The target is the excisionase from Psychrobacter.

Target sequence: MKGIYYTTQDIKDIFQWKSSDTIKQRQKSGFLPKPDIKGRPNKWLKVKIDAIVGIDTDPEIQDKLTK

Starting antibody Fv, with heavy (HC) and light (LC) chains each numbered sequentially: VH: EVQLVESGGGLVQPGGSLRLSCAASGFTFSDSYMNWVRQAPGKGLEWVGEIANVNNIYTTHYAESVKGRFTISRDDSKNSLYLQMNSLKTEDTAVYYCARNLRPRYRGGKPIDPDSPWGQGTTVTVSS VL: DIVMTQTPLSLSVTPGQPASISCKSSQSVVVLKRITLLNWVLQKPGQSPQRLIYEASKRDSGVPDRFSGSGSGTDFTLKISRVEAEDVGVYYCMQALPPATFGQGTKLEIK

Every structure and outcome here is a computed prediction, with nothing measured in a lab.

## Round 1: HC position 33

With HC Tyr33→Phe, the binder is predicted to perform like the starting design, our first reference. That design has no reliable placement on the target. Without its hydroxyl, this CDR-H1 ring rests against target Ala51, but the contact brings no overall gain and the swap is dropped.

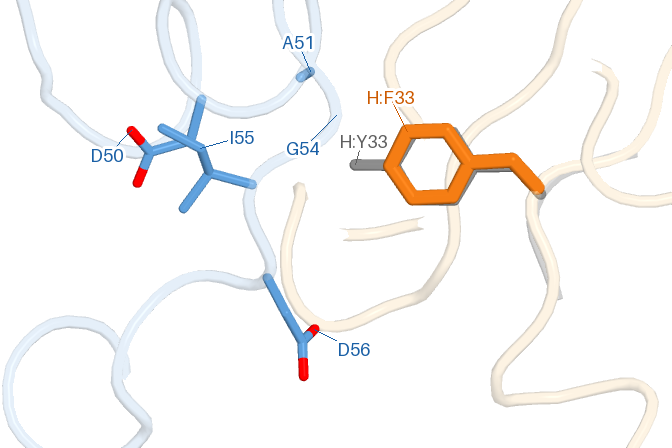
HC Tyr33→Phe near target Asp50, Ala51 and Ile55, with the old side chain in gray, the new one in orange and target residues in blue. In every panel, a dashed line is a polar contact in that particular model; the text counts only contacts that most of the models share.

## Round 2: HC position 106

If the binder takes on HC Tyr106→Leu, its engagement will likely be unchanged. Neither the aromatic nor the aliphatic side chain at this CDR-H3 position yields a trustworthy pose, so tyrosine stays.

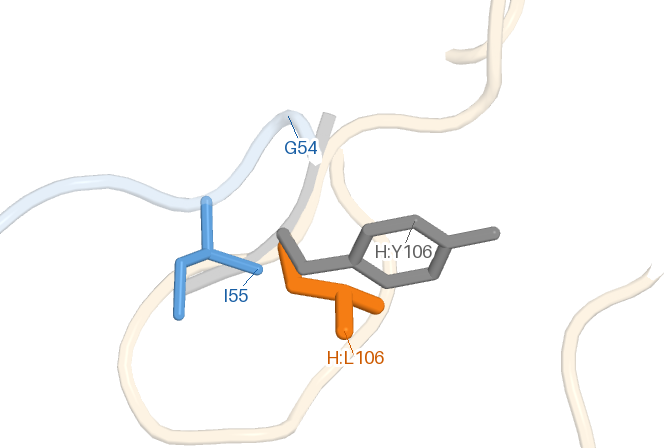
HC Tyr106→Leu beside target Gly54 and Ile55.

## Round 3: HC position 55

The model says HC Asn55→Phe makes little difference. A large hydrophobic ring replaces a small amide in CDR-H2, yet docking remains uncertain and the reference stands.

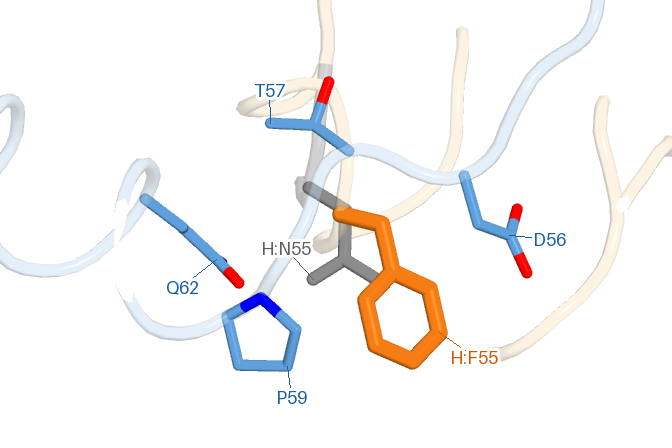
HC Asn55→Phe with target Asp56, Pro59 and Gln62.

## Round 4: HC position 56

HC Asn56→Val is computed to perform on a par with the reference. Making this neighboring CDR-H2 residue hydrophobic also leaves no dependable contacts to interpret, and the swap is set aside.

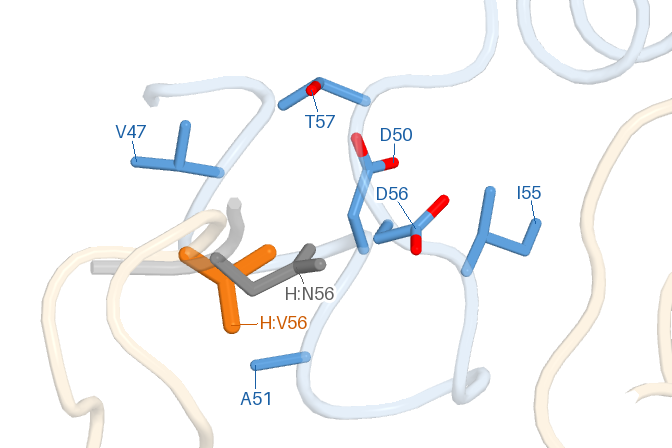
HC Asn56→Val near target Asp50, Ala51 and Ile55.

## Round 5: LC position 37

With LC Leu37→Ala, engagement is expected to stay about the same. Trimming this CDR-L1 side chain to a methyl group does not settle the binder on the target, so leucine remains.

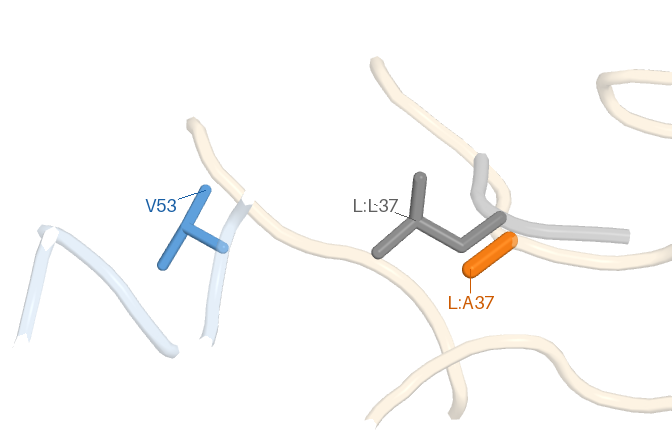
LC Leu37→Ala beside target Val53.

## Round 6: LC position 30

The model sees no real change from LC Val30→Ile. The swap adds one carbon to a branched CDR-L1 side chain, with the complex unresolved both before and after. It is not kept.

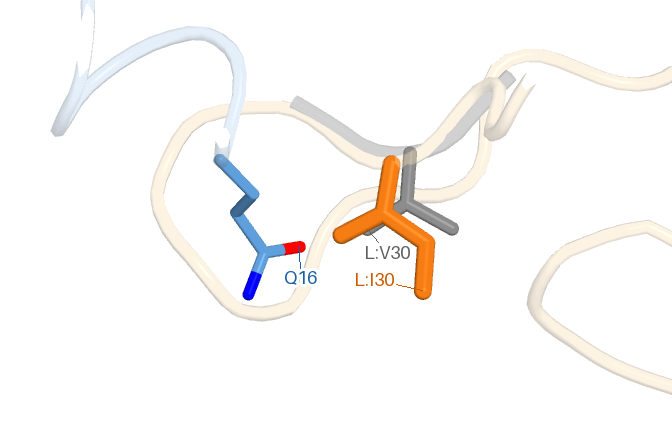
LC Val30→Ile beside target Gln16.

## Round 7: HC position 103, LC positions 32 and 98

Assessed together, HC Arg103→Phe + LC Leu32→Phe + LC Pro98→Val are predicted to match the reference. These hydrophobic replacements in CDR-H3, CDR-L1 and CDR-L3 produce no credible pose, and their separate effects are unknown. The starting design remains the reference.

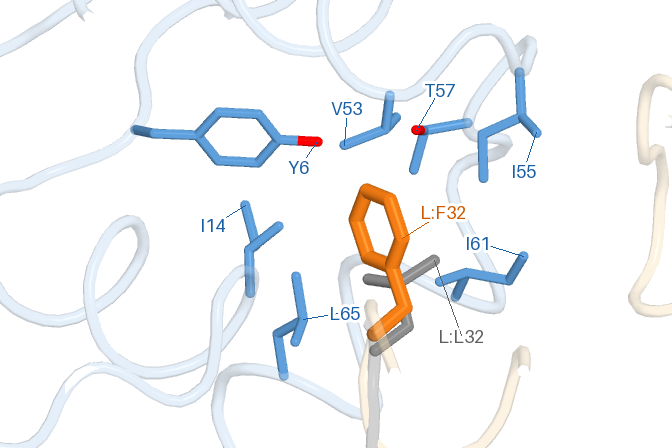
LC Leu32→Phe near target Ile14, Val53 and Ile55, with the old binder laid onto the new pose.

## Round 8: HC position 106, LC positions 30 and 98

If the binder takes on HC Tyr106→Arg + LC Val30→Leu + LC Pro98→Leu, its engagement will likely be enhanced. All three enter the new reference.

A defined pose replaces the uncertain one. In CDR-H3, HC Arg106 forms backbone-to-backbone hydrogen bonds with target Gly54 and Asp56 and lies against target Ile55. In CDR-L3, LC Leu98 meets target Ile52 through both packing and a backbone-to-backbone hydrogen bond. LC Leu30 only grazes target Phe15 and Gln16.

Backbone pairing demands precise geometry, so it may help align the two loops along this stretch of the target. This round alone cannot divide the credit among the swaps.

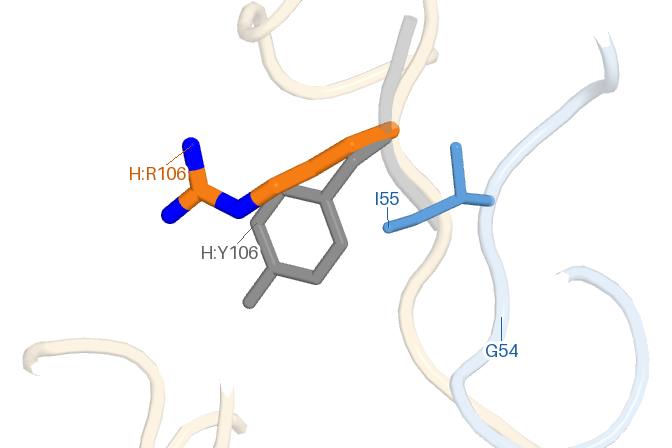
HC Tyr106→Arg beside target Gly54 and Ile55.

## Round 9: LC position 98

The model says the reversion LC Leu98→Pro weakens the interface. Leucine's packing and hydrogen bond with target Ile52 give way to an unreliable pose, so leucine is retained.

Proline lacks a backbone NH and restricts loop shape, either of which could matter. Valine has that NH but gives no gain in round 7, which suggests that leucine's longer reach or its companion swaps also count.

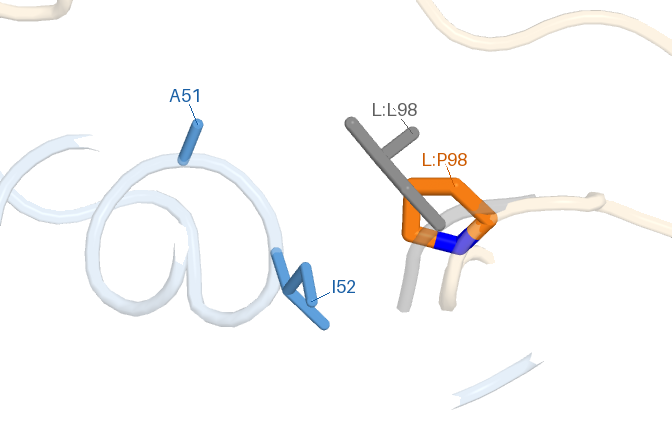
LC Leu98→Pro with target Ala51 and Ile52.

## Round 10: HC position 105

With HC Arg105→Leu, the binder is predicted to perform like the reference. This CDR-H3 residue trades a salt bridge with target Asp56 for packing against target Ile55 and Asp56.

Elsewhere, HC Tyr33 gains contact with target Ala51, and LC Leu97 shifts from target Val53 to Phe15. LC Gln27 loses its packing against target Arg26, and LC Leu98 its hydrogen bond to target Ile52, so that bond alone seems not to explain leucine's value. Gains and losses may cancel, and HC Arg105 stays.

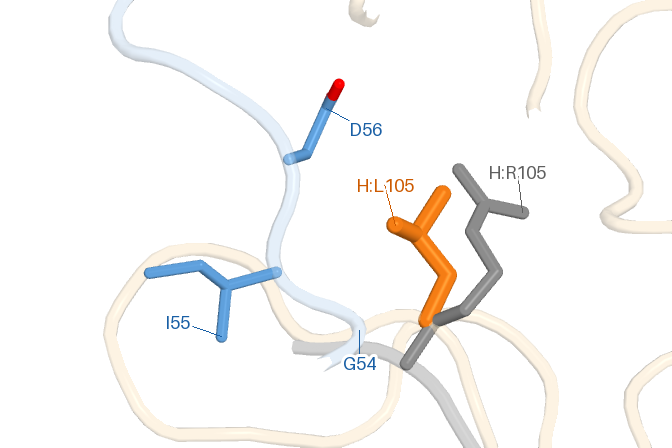
HC Arg105→Leu with target Gly54, Ile55 and Asp56.

## Round 11: HC position 105, LC positions 27 and 97

Given HC Arg105→Leu + LC Gln27→Glu + LC Leu97→Met, engagement is expected to be impaired. In the reference, HC Arg105 pairs with target Asp56, LC Gln27 hydrogen-bonds to and rests against target Arg26, and LC Leu97 nestles among target Phe31, Ile52 and Val53.

After the swaps, the binder can no longer be placed with confidence, and none is kept. Since the HC swap is neutral alone, suspicion falls on the LC swaps or on the combination.

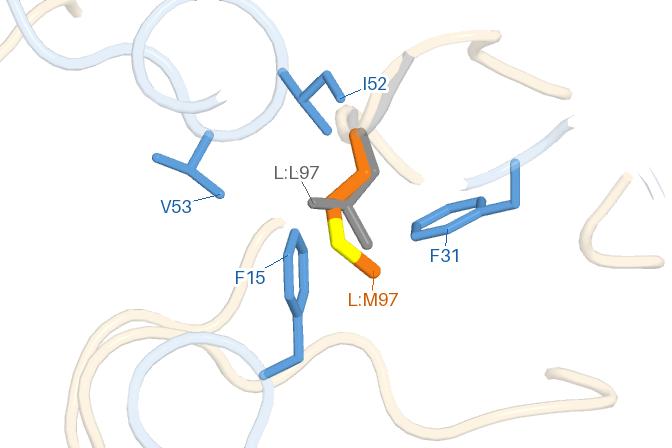
LC Leu97→Met among target Phe15, Phe31, Ile52 and Val53.

## Round 12: LC position 37

The model says LC Leu37→Arg greatly strengthens the interface, and it joins the reference. Where leucine simply touches target Val53, arginine hydrogen-bonds to that residue's backbone. Val53 lies at the end of a helix, where carbonyls often lack partners, so a long, positively charged donor plausibly suits it. Alanine in round 5 offers no such donor, though that test lacks a defined pose.

LC Leu30 also gains a backbone hydrogen bond to target Gln16. Meanwhile, HC Asn55 loses its hydrogen bond to target Asp56, and HC Asn56 loses one to the backbone of target Ile55, suggesting that both bonds are dispensable.

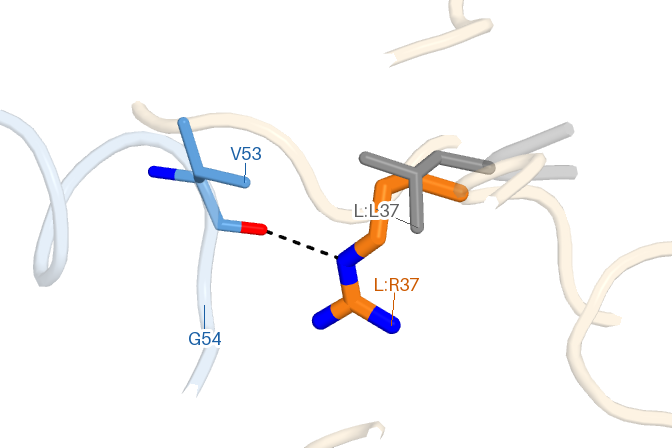
LC Leu37→Arg beside target Val53 and Gly54.

## Round 13: LC position 27

Assessed alone, LC Gln27→Glu is predicted to underperform the reference. This CDR-L1 residue still lies against target Arg26, and its hydrogen bond becomes a salt bridge. However, LC Leu30 and Lys33 both lose backbone hydrogen bonds to target Gln16.

The charge pair may draw the loop out of position, or fail to repay the cost of stripping water from a carboxylate. Glutamine stays.

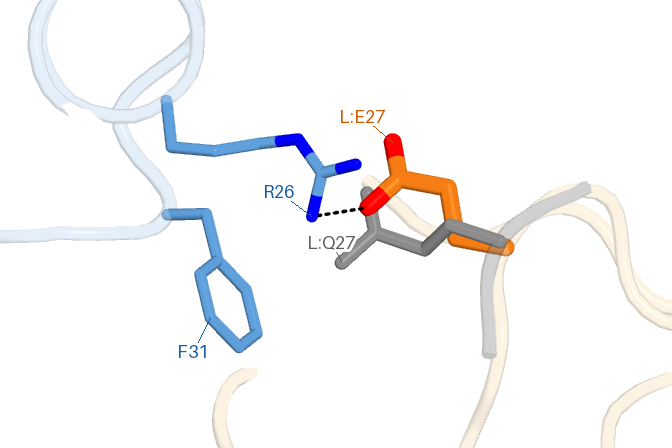
LC Gln27→Glu with target Arg26 and Phe31.

## Round 14: LC position 97

If the binder takes on LC Leu97→Gly, its predicted engagement is severely impaired. Leucine in CDR-L3 packs against target Phe31 and Val53, whereas glycine leaves no dependable pose. Lost hydrophobic contact and a more flexible loop probably both contribute, and the swap is rejected.

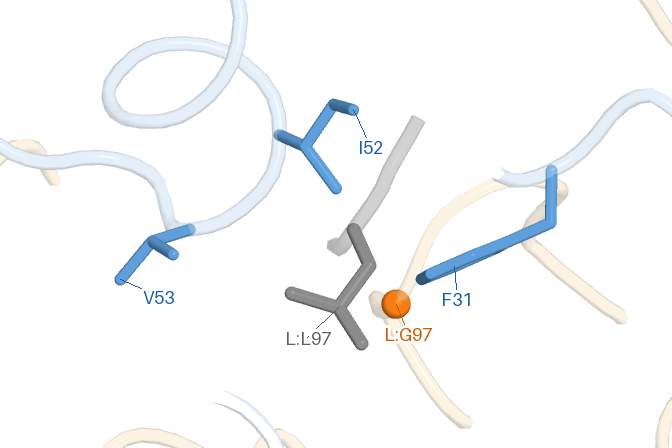
LC Leu97→Gly with target Phe31, Ile52 and Val53.

## Round 15: LC position 100

The model says LC Ala100→Pro strengthens the interface, and the swap is kept. Neither residue contacts the target consistently, so direct contacts do not explain the gain. Proline may stiffen CDR-L3 near LC Leu97 and Leu98.

Elsewhere, HC Ile57 gains packing against target Thr66, as does HC Arg105 against target Gly54, while LC Leu30 loses its backbone hydrogen bond to target Gln16.

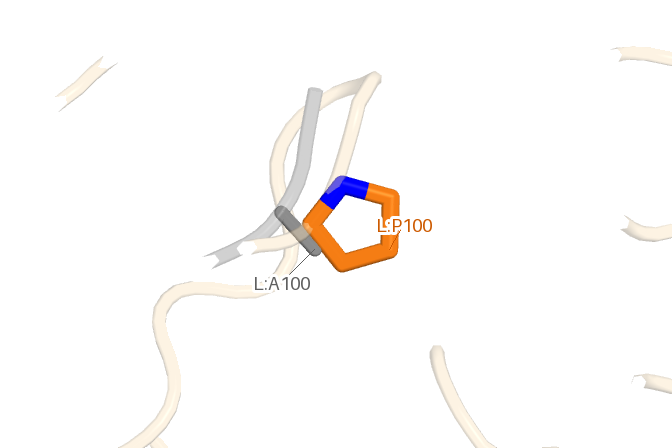
LC Ala100→Pro, with no target residue close enough to be drawn.

## The resulting design

The best design is that of round 15, carrying HC Tyr106→Arg + LC Val30→Leu + LC Leu37→Arg + LC Pro98→Leu + LC Ala100→Pro. It is predicted to far outperform the start, and its interface is modelled with confidence.

Final sequence: VH: EVQLVESGGGLVQPGGSLRLSCAASGFTFSDSYMNWVRQAPGKGLEWVGEIANVNNIYTTHYAESVKGRFTISRDDSKNSLYLQMNSLKTEDTAVYYCARNLRPRRRGGKPIDPDSPWGQGTTVTVSS VL: DIVMTQTPLSLSVTPGQPASISCKSSQSVLVLKRITRLNWVLQKPGQSPQRLIYEASKRDSGVPDRFSGSGSGTDFTLKISRVEAEDVGVYYCMQALLPPTFGQGTKLEIK

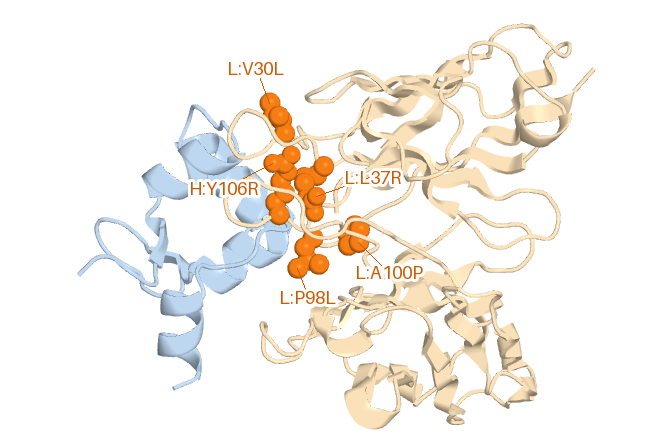
The whole final complex, with the target in pale blue, the binder in pale orange and side chains that differ from the start as orange spheres.

## What this target wants

The predictions favor hydrophobic LC side chains against the target's nonpolar surface. LC Leu97 covers target Phe31 and Val53, and LC Leu98 covers target Ala51 and Ile52, with single swaps supporting both leucines. On contact evidence alone, LC Val31 suits target Phe15 and Val53, and LC Leu32 suits target Ile14 and Ile55.

They also favor hydrogen bonds to the target backbone from Ala51 to Asp56. LC Arg37 at target Val53 is the best-supported donor. HC Arg103 reaches target Ala51 and Ile52, while HC Arg106 uses its own backbone to pair with target Gly54 and Asp56.

Around this core, the model prefers neutral LC Gln27 at target Arg26 and proline at LC position 100, and accepts arginine or leucine at HC position 105. It disfavors glycine at LC 97, proline at LC 98 and glutamate at LC 27, despite the tempting salt bridge. Methionine at LC 97 is suspect but untested alone. Swaps that look neutral before a pose exists say little about what the final interface will tolerate.